Side-chain recognition at the surface of a thioesterase

The site on this thioesterase poses a problem of mixed chemistry. Tyrosine rings, prolines and aliphatic side chains, many of them on loops, lie among charged groups and backbone amides. A binder must cover the nonpolar patches while leaving the polar groups with partners or access to water.

The target sequence is MSKQELVFEDYLFVFETVMCVRHTEIDLGQHVTIESLTALLSEARLRFLHAKGIKGINSDNQGLIIDTLQLVILSRIRVCEELLFEVGVEPIYDNGGSIVIKITRMHTGEVVAKARQHFRNYDFNLNKVIKHDNTTKEALYPHLFRL

The starting binder, a helical miniprotein of 94 residues, is SKAAEFMKAARISEKDRKKLAEALAKGEGFEDLFKEILKKTAAKLGLKLDEKLVDSLAKSAKKEAKKEEDAEEFDDLMDNYVLFGLSVAARQNQ

All structures and binding outcomes here are computed rather than measured. The binder's fifth helix runs along the target's loops, flanked by its first and fourth helices. Each candidate makes substitutions in the baseline, the best binder so far.

The first candidate combines A3S and E68M. Binder Ala3 lies against target Glu138 and Phe145, while Glu68, in a loop, has no steady partner. The pair is expected to strengthen the complex, and it becomes the baseline. Ser3 keeps only the Glu138 contact, and Met68 reaches target Tyr93. A flexible, nonpolar chain suits an aromatic ring, which may explain the gain, although neither substitution is tested alone.

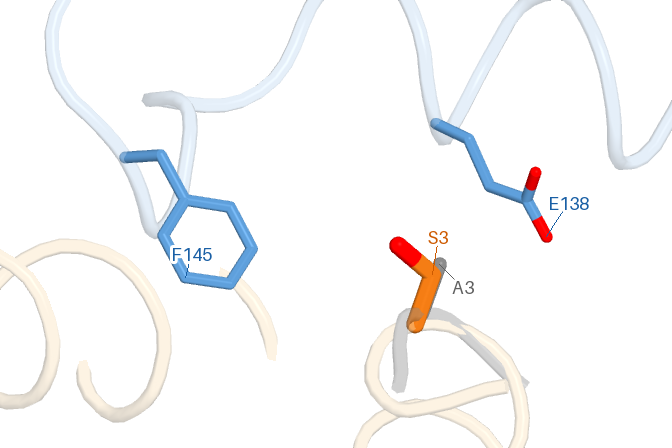
A3S beside Glu138 and Phe145, with the old side chain in gray, the new one in orange and target residues in blue. Only one of the repeated predictions is pictured each time, with dashes for its possible hydrogen bonds; the description keeps to bonds found in a majority of the models.

Y81I and S87D alter helix 5, where Tyr81 rests on target Pro91 and Ser87 grazes Tyr141, Pro142 and Leu144. The variant is predicted to be less able to bind, and the baseline stands. Asp87 hydrogen-bonds to the target backbone at His143 and Leu144, but Ile81 scarcely reaches Pro91, and Met68 leaves Tyr93. The new bonds may not repay the lost packing and the cost of desolvating a carboxylate.

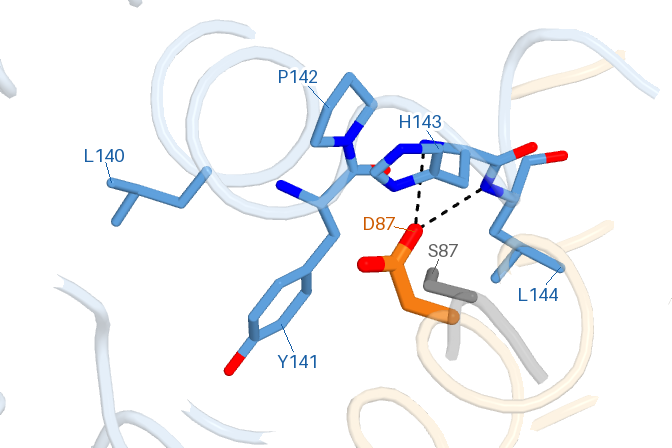
S87D with the target segment from Leu140 to Leu144.

L83W and V88A replace a leucine touching target Tyr141 and a valine touching Tyr11. The computed strength of binding shrinks sharply, and both are discarded. Trp83 spreads across Glu138, Tyr141, Leu144 and Phe145, and Ala88 still meets Tyr11, yet binder Ser56 and Met68 lose packing. The bulky indole may gain its contacts by unsettling the fit elsewhere.

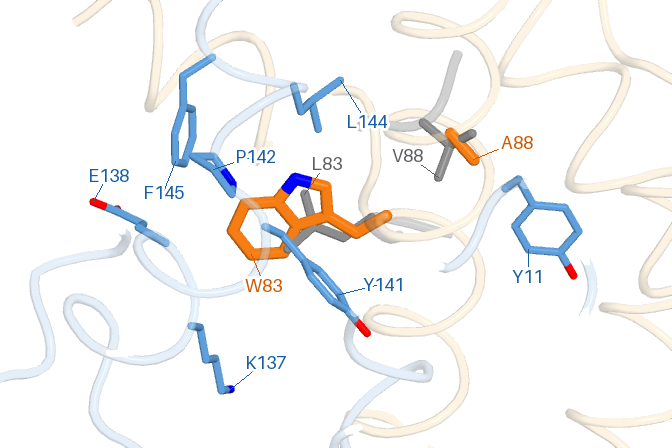
L83W and V88A among target residues including Tyr11, Glu138, Tyr141 and Leu144.

K52Y and L57P fall in helix 4, where Lys52 brushes target Glu9 and Leu57 brushes Tyr11 and Pro91. This binder should bind far less avidly than the baseline, by prediction, and is set aside. No reliable pose emerges. Proline lacks the amide hydrogen that a helix needs, so distortion of helix 4 is a plausible cause.

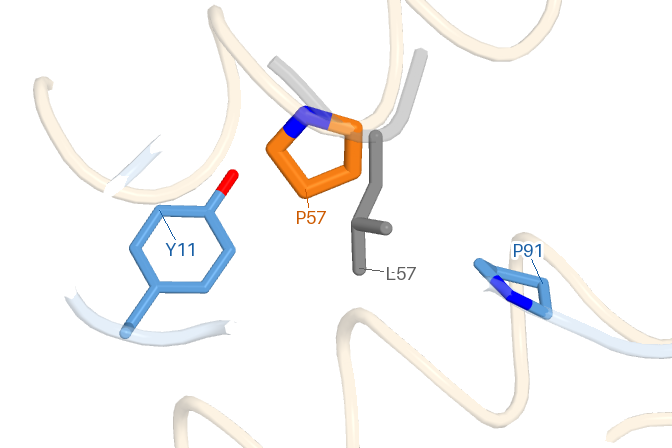
L57P near target Tyr11 and Pro91.

The next candidate carries D76N and A90I. Binder Asp76 sits against the like charge of target Asp94, and Ala90 has only a glancing contact with Leu144. In the model it engages the target about as tightly as the baseline, which is retained. Asn76 hydrogen-bonds to Asp94, and Ile90 meets His143 and Arg146. Both look favorable, and the contacts do not explain the absence of a gain.

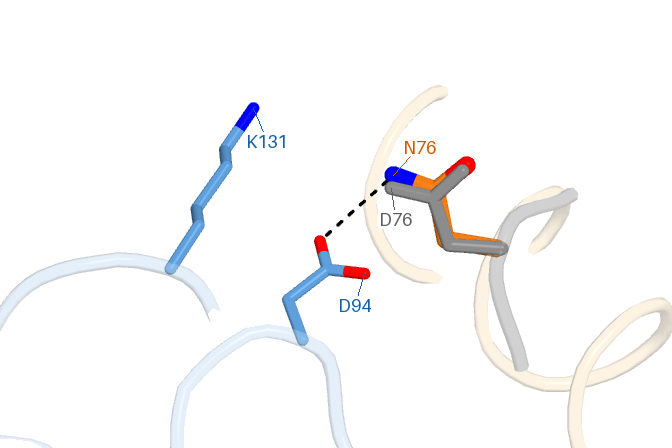
D76N beside target Asp94 and Lys131.

E64H, L77Q and L83V replace a glutamate hydrogen-bonded to target Tyr93, a leucine lying on that ring, and the leucine on Tyr141. The set is expected to weaken the complex greatly and is dropped. Gln77 and Val83 keep their partners, but His64 hardly reaches Tyr93. Binder Met68, Asn80 and Phe84 each lose packing, suggesting that more polar or shorter side chains loosen this region.

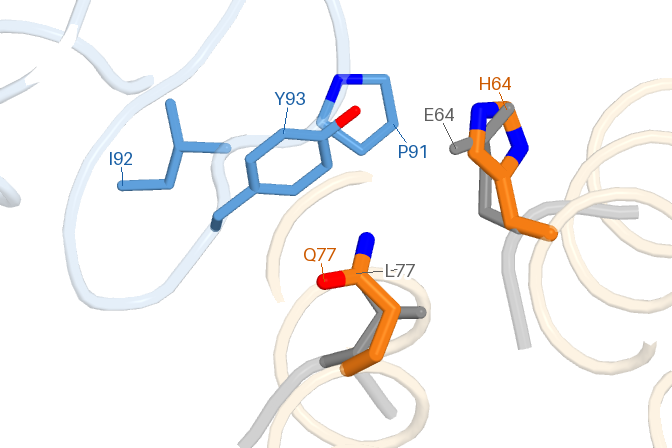
L77Q and E64H near target Pro91, Ile92 and Tyr93.

E64N and E72F exchange two binder carboxylates, one bonded to target Tyr93 and the other salt-bridged to Lys131. The variant is thought, from its model, to be much less able to bind, and is not kept. Neither new residue finds a steady partner, and Met68 slips off Tyr93. Asparagine is probably too short for the tyrosine, and phenylalanine offers the lysine no countercharge.

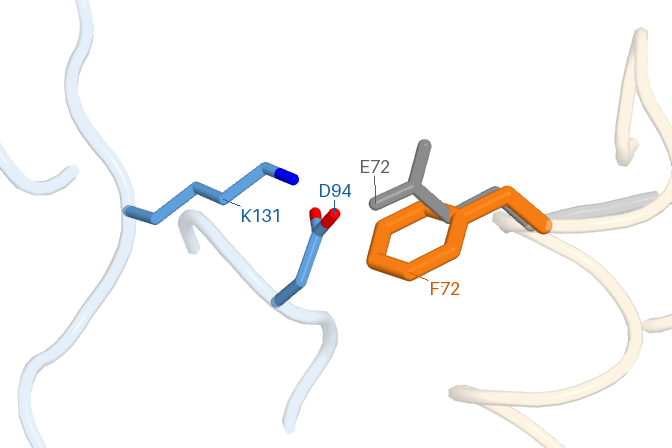
E72F near target Asp94 and Lys131.

F84W and V88T address the middle of the interface. Binder Phe84 nestles among target Tyr11, Leu12, Glu90, Pro91 and Tyr141, with Val88 also on Tyr11. Predicted binding strength falls steeply, leaving the baseline in place. Trp84 has the same neighbors, Thr88 only skims Tyr11 and Pro142, and binder Ser56, Met68 and Asn80 lose packing. The larger ring may prop the surfaces apart, or the hydroxyl may suit its nonpolar surroundings poorly.

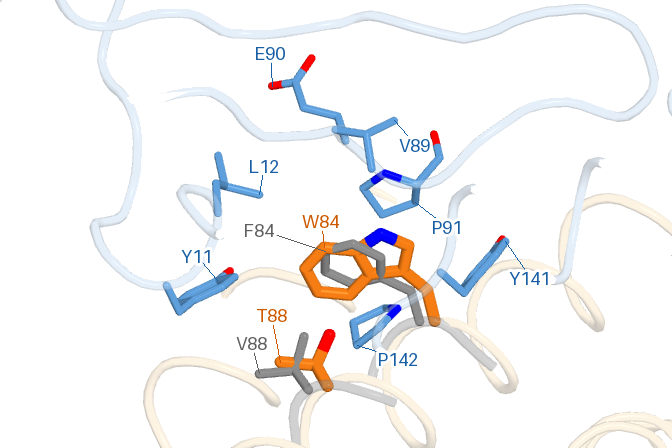
F84W and V88T amid target residues including Tyr11, Leu12, Pro91 and Tyr141.

F6Y, L33I and Y81H come next. Binder Phe6 touches target Leu144, Leu33 has no steady target contact, and Tyr81 covers Pro91. This binder is predicted to bind about as avidly as the baseline and does not replace it. Tyr6 and His81 keep the same partners, and Ile33 gains none. Both contact positions still offer a flat ring, which may be why little changes.

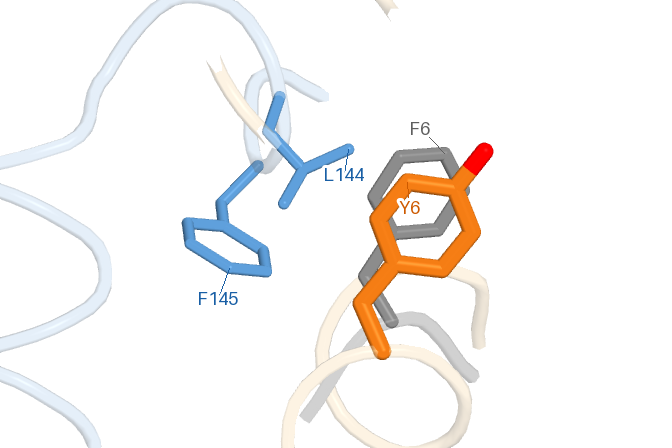
F6Y beside target Leu144 and Phe145.

K2R and N80S change a lysine without a steady partner and an asparagine that lies against target Ile92, hydrogen-bonding to its backbone and to Tyr141. The modelled complex is about as tight as before, so the baseline stays. Arg2 remains unpaired. Ser80 gives up the packing but bonds to both target residues, suggesting that a smaller polar group can serve here.

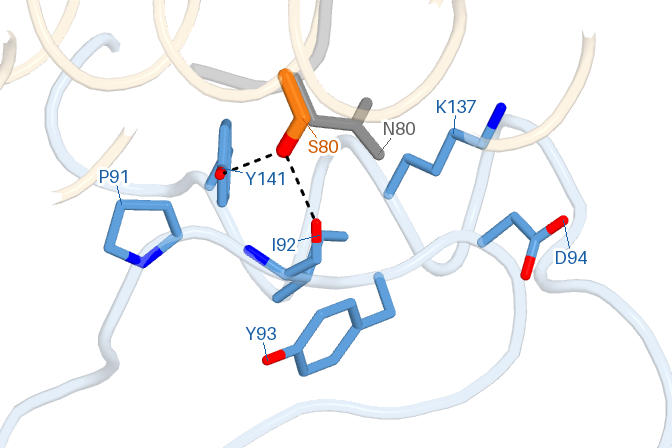
N80S among target residues including Ile92, Lys137 and Tyr141.

M7N is paired with F84W. Binder Met7 lies along target Asn134, Lys137 and Glu138, and Phe84 occupies its central niche. The pair is expected to weaken the complex severely and is rejected. The binder has no dependable pose from which to read contacts. Tryptophan at 84 again comes under suspicion, but shortening Met7 to a polar amide could matter as much.

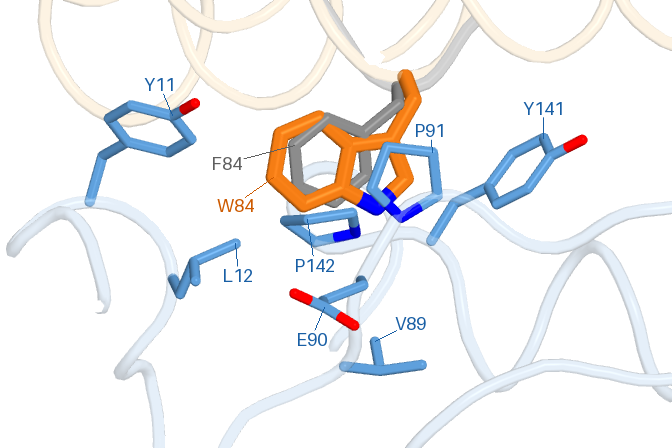
F84W with target residues including Tyr11, Glu90, Pro91 and Tyr141.

F6Y and L33I return, now with M7F. The old binder residues are Phe6 on target Leu144, the noncontacting Leu33, and Met7 on Asn134, Lys137 and Glu138. The variant is predicted to be better able to bind, and all three enter the baseline. Tyr6 and Phe7 keep those partners. Elsewhere, binder Asp76 gains a salt bridge to Lys131, Asn80 a hydrogen bond to Lys137, and Phe84 a contact with Val89. Since F6Y and L33I made little difference alongside Y81H, M7F is the likeliest contributor, perhaps by laying a rigid ring on the methylene groups of the target's polar side chains.

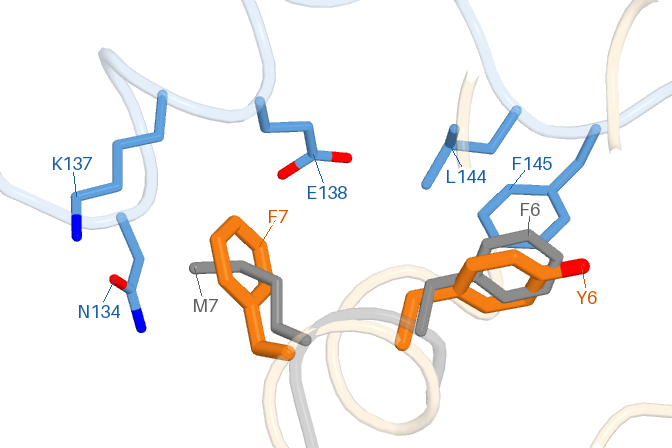
M7F and F6Y near target Asn134, Lys137, Glu138 and Leu144.

D76E, Y81F and A90E all lie in helix 5. Asp76 adjoins target Asp94 and pairs with Lys131, Tyr81 rests on Pro91, and Ala90 has no steady partner. The computed strength of binding drops markedly, and none is retained. Phe81 stays on Pro91, and Glu90 just reaches target His143. Glu76 loses the salt bridge while remaining near Asp94, so uncompensated repulsion may contribute.

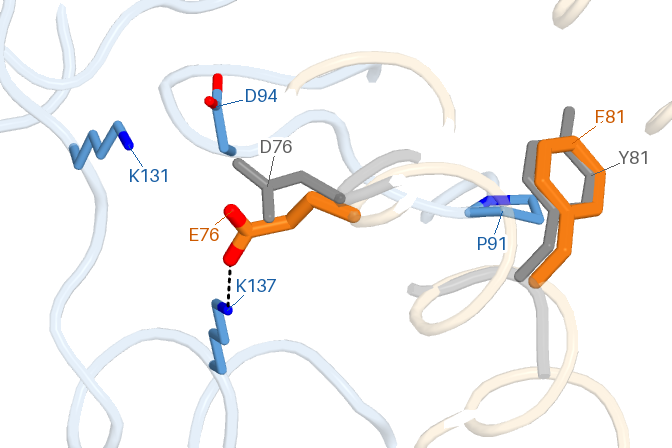
D76E and Y81F near target Pro91, Asp94, Lys131 and Lys137.

Y6E, K52E and S56G replace the ring on target Leu144, a lysine with no steady contact, and a serine that touches Glu9 and hydrogen-bonds to Tyr11. The result is expected to bind far less avidly than the baseline and is discarded. Glu6 finds no partner, Glu52 approaches the like charge of Glu9, and Gly56 retains little contact with Tyr11. Lost packing, repulsion and glycine's low helix propensity could each play a part.

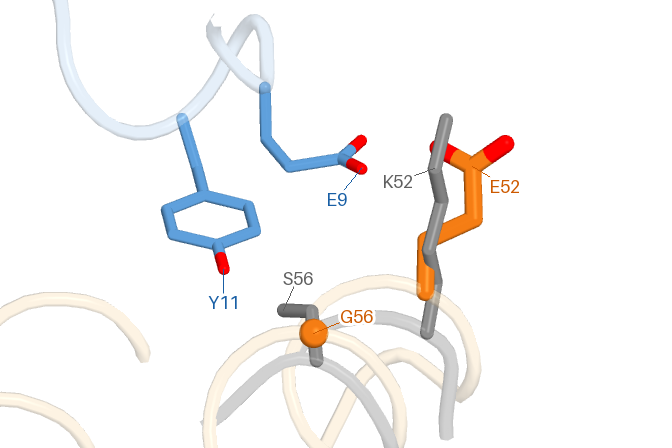
S56G and K52E beside target Glu9 and Tyr11.

E28T and V88M change a loop glutamate with no steady target contact and the valine on target Tyr11. This binder is predicted to engage the target more tightly, and it becomes the baseline. Thr28 stays out of contact, while Met88 spans Tyr11 and Pro142. Binder Ser87 now packs against Tyr141, and Gln94 hydrogen-bonds to His143. Methionine's reach is the more likely cause, although an indirect effect of Thr28 remains possible.

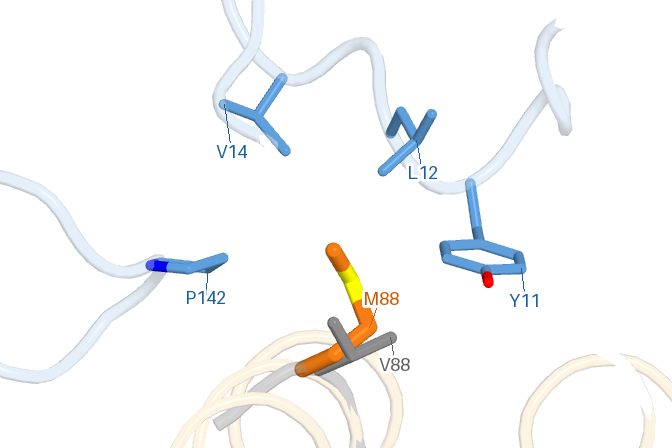
V88M among target Tyr11, Leu12, Val14 and Pro142.

K2T, F7L and E64K follow. Binder Lys2 now touches target Leu147, Phe7 covers Asn134, Lys137 and Glu138, and Glu64 bonds to Tyr93. The set is expected to weaken the complex considerably and is not adopted. Thr2 merely grazes Leu144, and Leu7 keeps only Asn134. Lys64 preserves the hydrogen bond, but Met68 leaves Tyr93, so lost packing seems the better explanation.

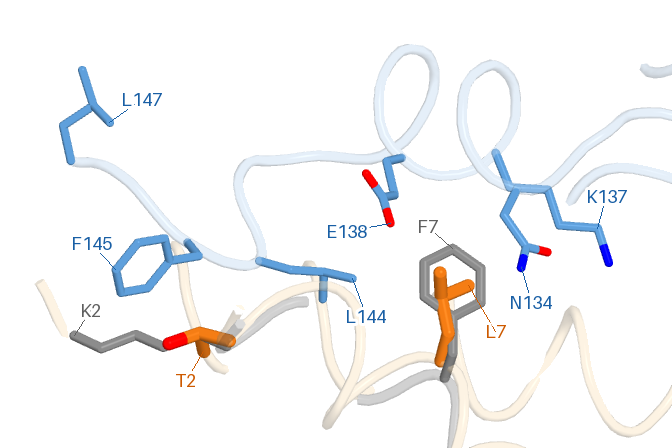
F7L and K2T near target Asn134, Lys137, Glu138, Leu144 and Leu147.

S56M, N80Y and S87M enlarge three hydrogen-bonding residues, whose partners include target Tyr11, the Ile92 backbone and the Pro142 backbone, respectively. The variant is predicted to be far less able to bind, and the baseline holds. The pose shifts: Met56 moves to Pro91, Tyr80 lies on Pro91, Ile92 and Tyr141, and Met87 touches only Pro142. Phe7 leaves Asn134 and Lys137. The added bulk apparently cannot fit the original arrangement.

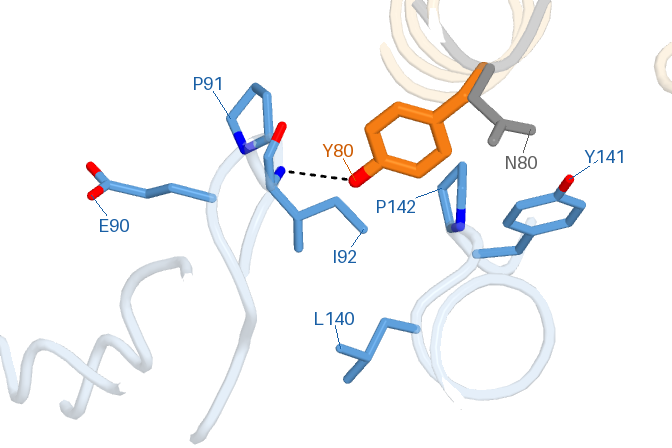
N80Y near target Pro91, Ile92 and Tyr141, with the old binder laid onto the new pose.

Y81M and S87I replace the ring on target Pro91 and the serine lodged against Tyr141, Pro142 and Leu144. Modelled binding strength shrinks greatly, and the pair is rejected. No trustworthy pose results. Isoleucine may crowd the loop and cannot make the serine's side-chain hydrogen bond, while methionine offers the proline no aromatic face.

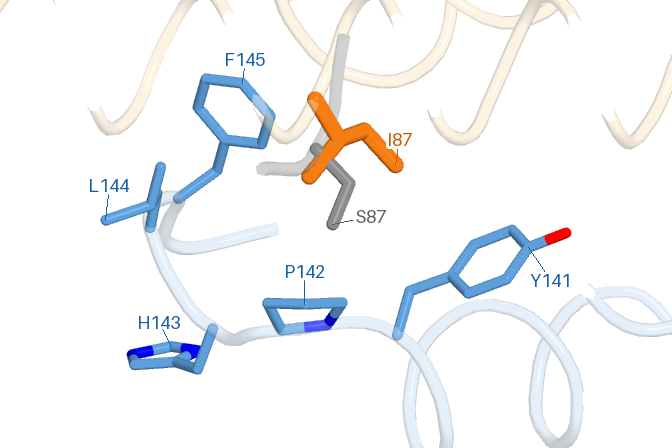
S87I beside the target segment from Tyr141 to Phe145.

The best design carries A3S, F6Y, M7F, E28T, L33I, E68M and V88M. Its interface is modelled with confidence, and it is predicted to bind far better than the starting binder.

Its sequence is SKSAEYFKAARISEKDRKKLAEALAKGTGFEDIFKEILKKTAAKLGLKLDEKLVDSLAKSAKKEAKKMEDAEEFDDLMDNYVLFGLSMAARQNQ

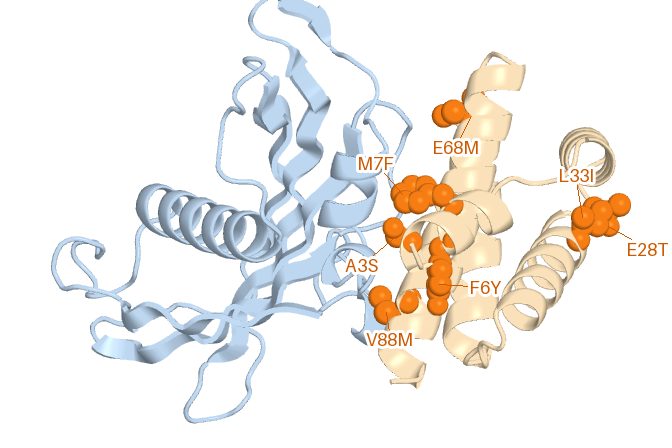
The final complex, with the target in pale blue, the binder in pale orange and side chains that differ from the start as orange spheres.

The predictions favor a binder centered on helix 5, with Phe84 among target Tyr11, Pro91 and Tyr141, leucine at 83, and a long nonpolar chain at 88 joining Tyr11 to Pro142. A ring at 81, tyrosine or histidine, suits Pro91. On the flanks, aromatic residues at 6 and 7 cover Leu144 and the Asn134 to Glu138 patch, while Glu64, Met68 and Leu77 surround Tyr93. Small polar side chains suit 56, 80 and 87, and Glu72 and Asp76 complement Lys131.

Most substitutions were judged in groups, so the cautions are provisional. The predictions disfavor tryptophan at 83 or 84, bulk at the small polar positions, proline or glycine in helix 4, and an added carboxylate beside target Glu9. They favor extending contact while preserving the fit already in place.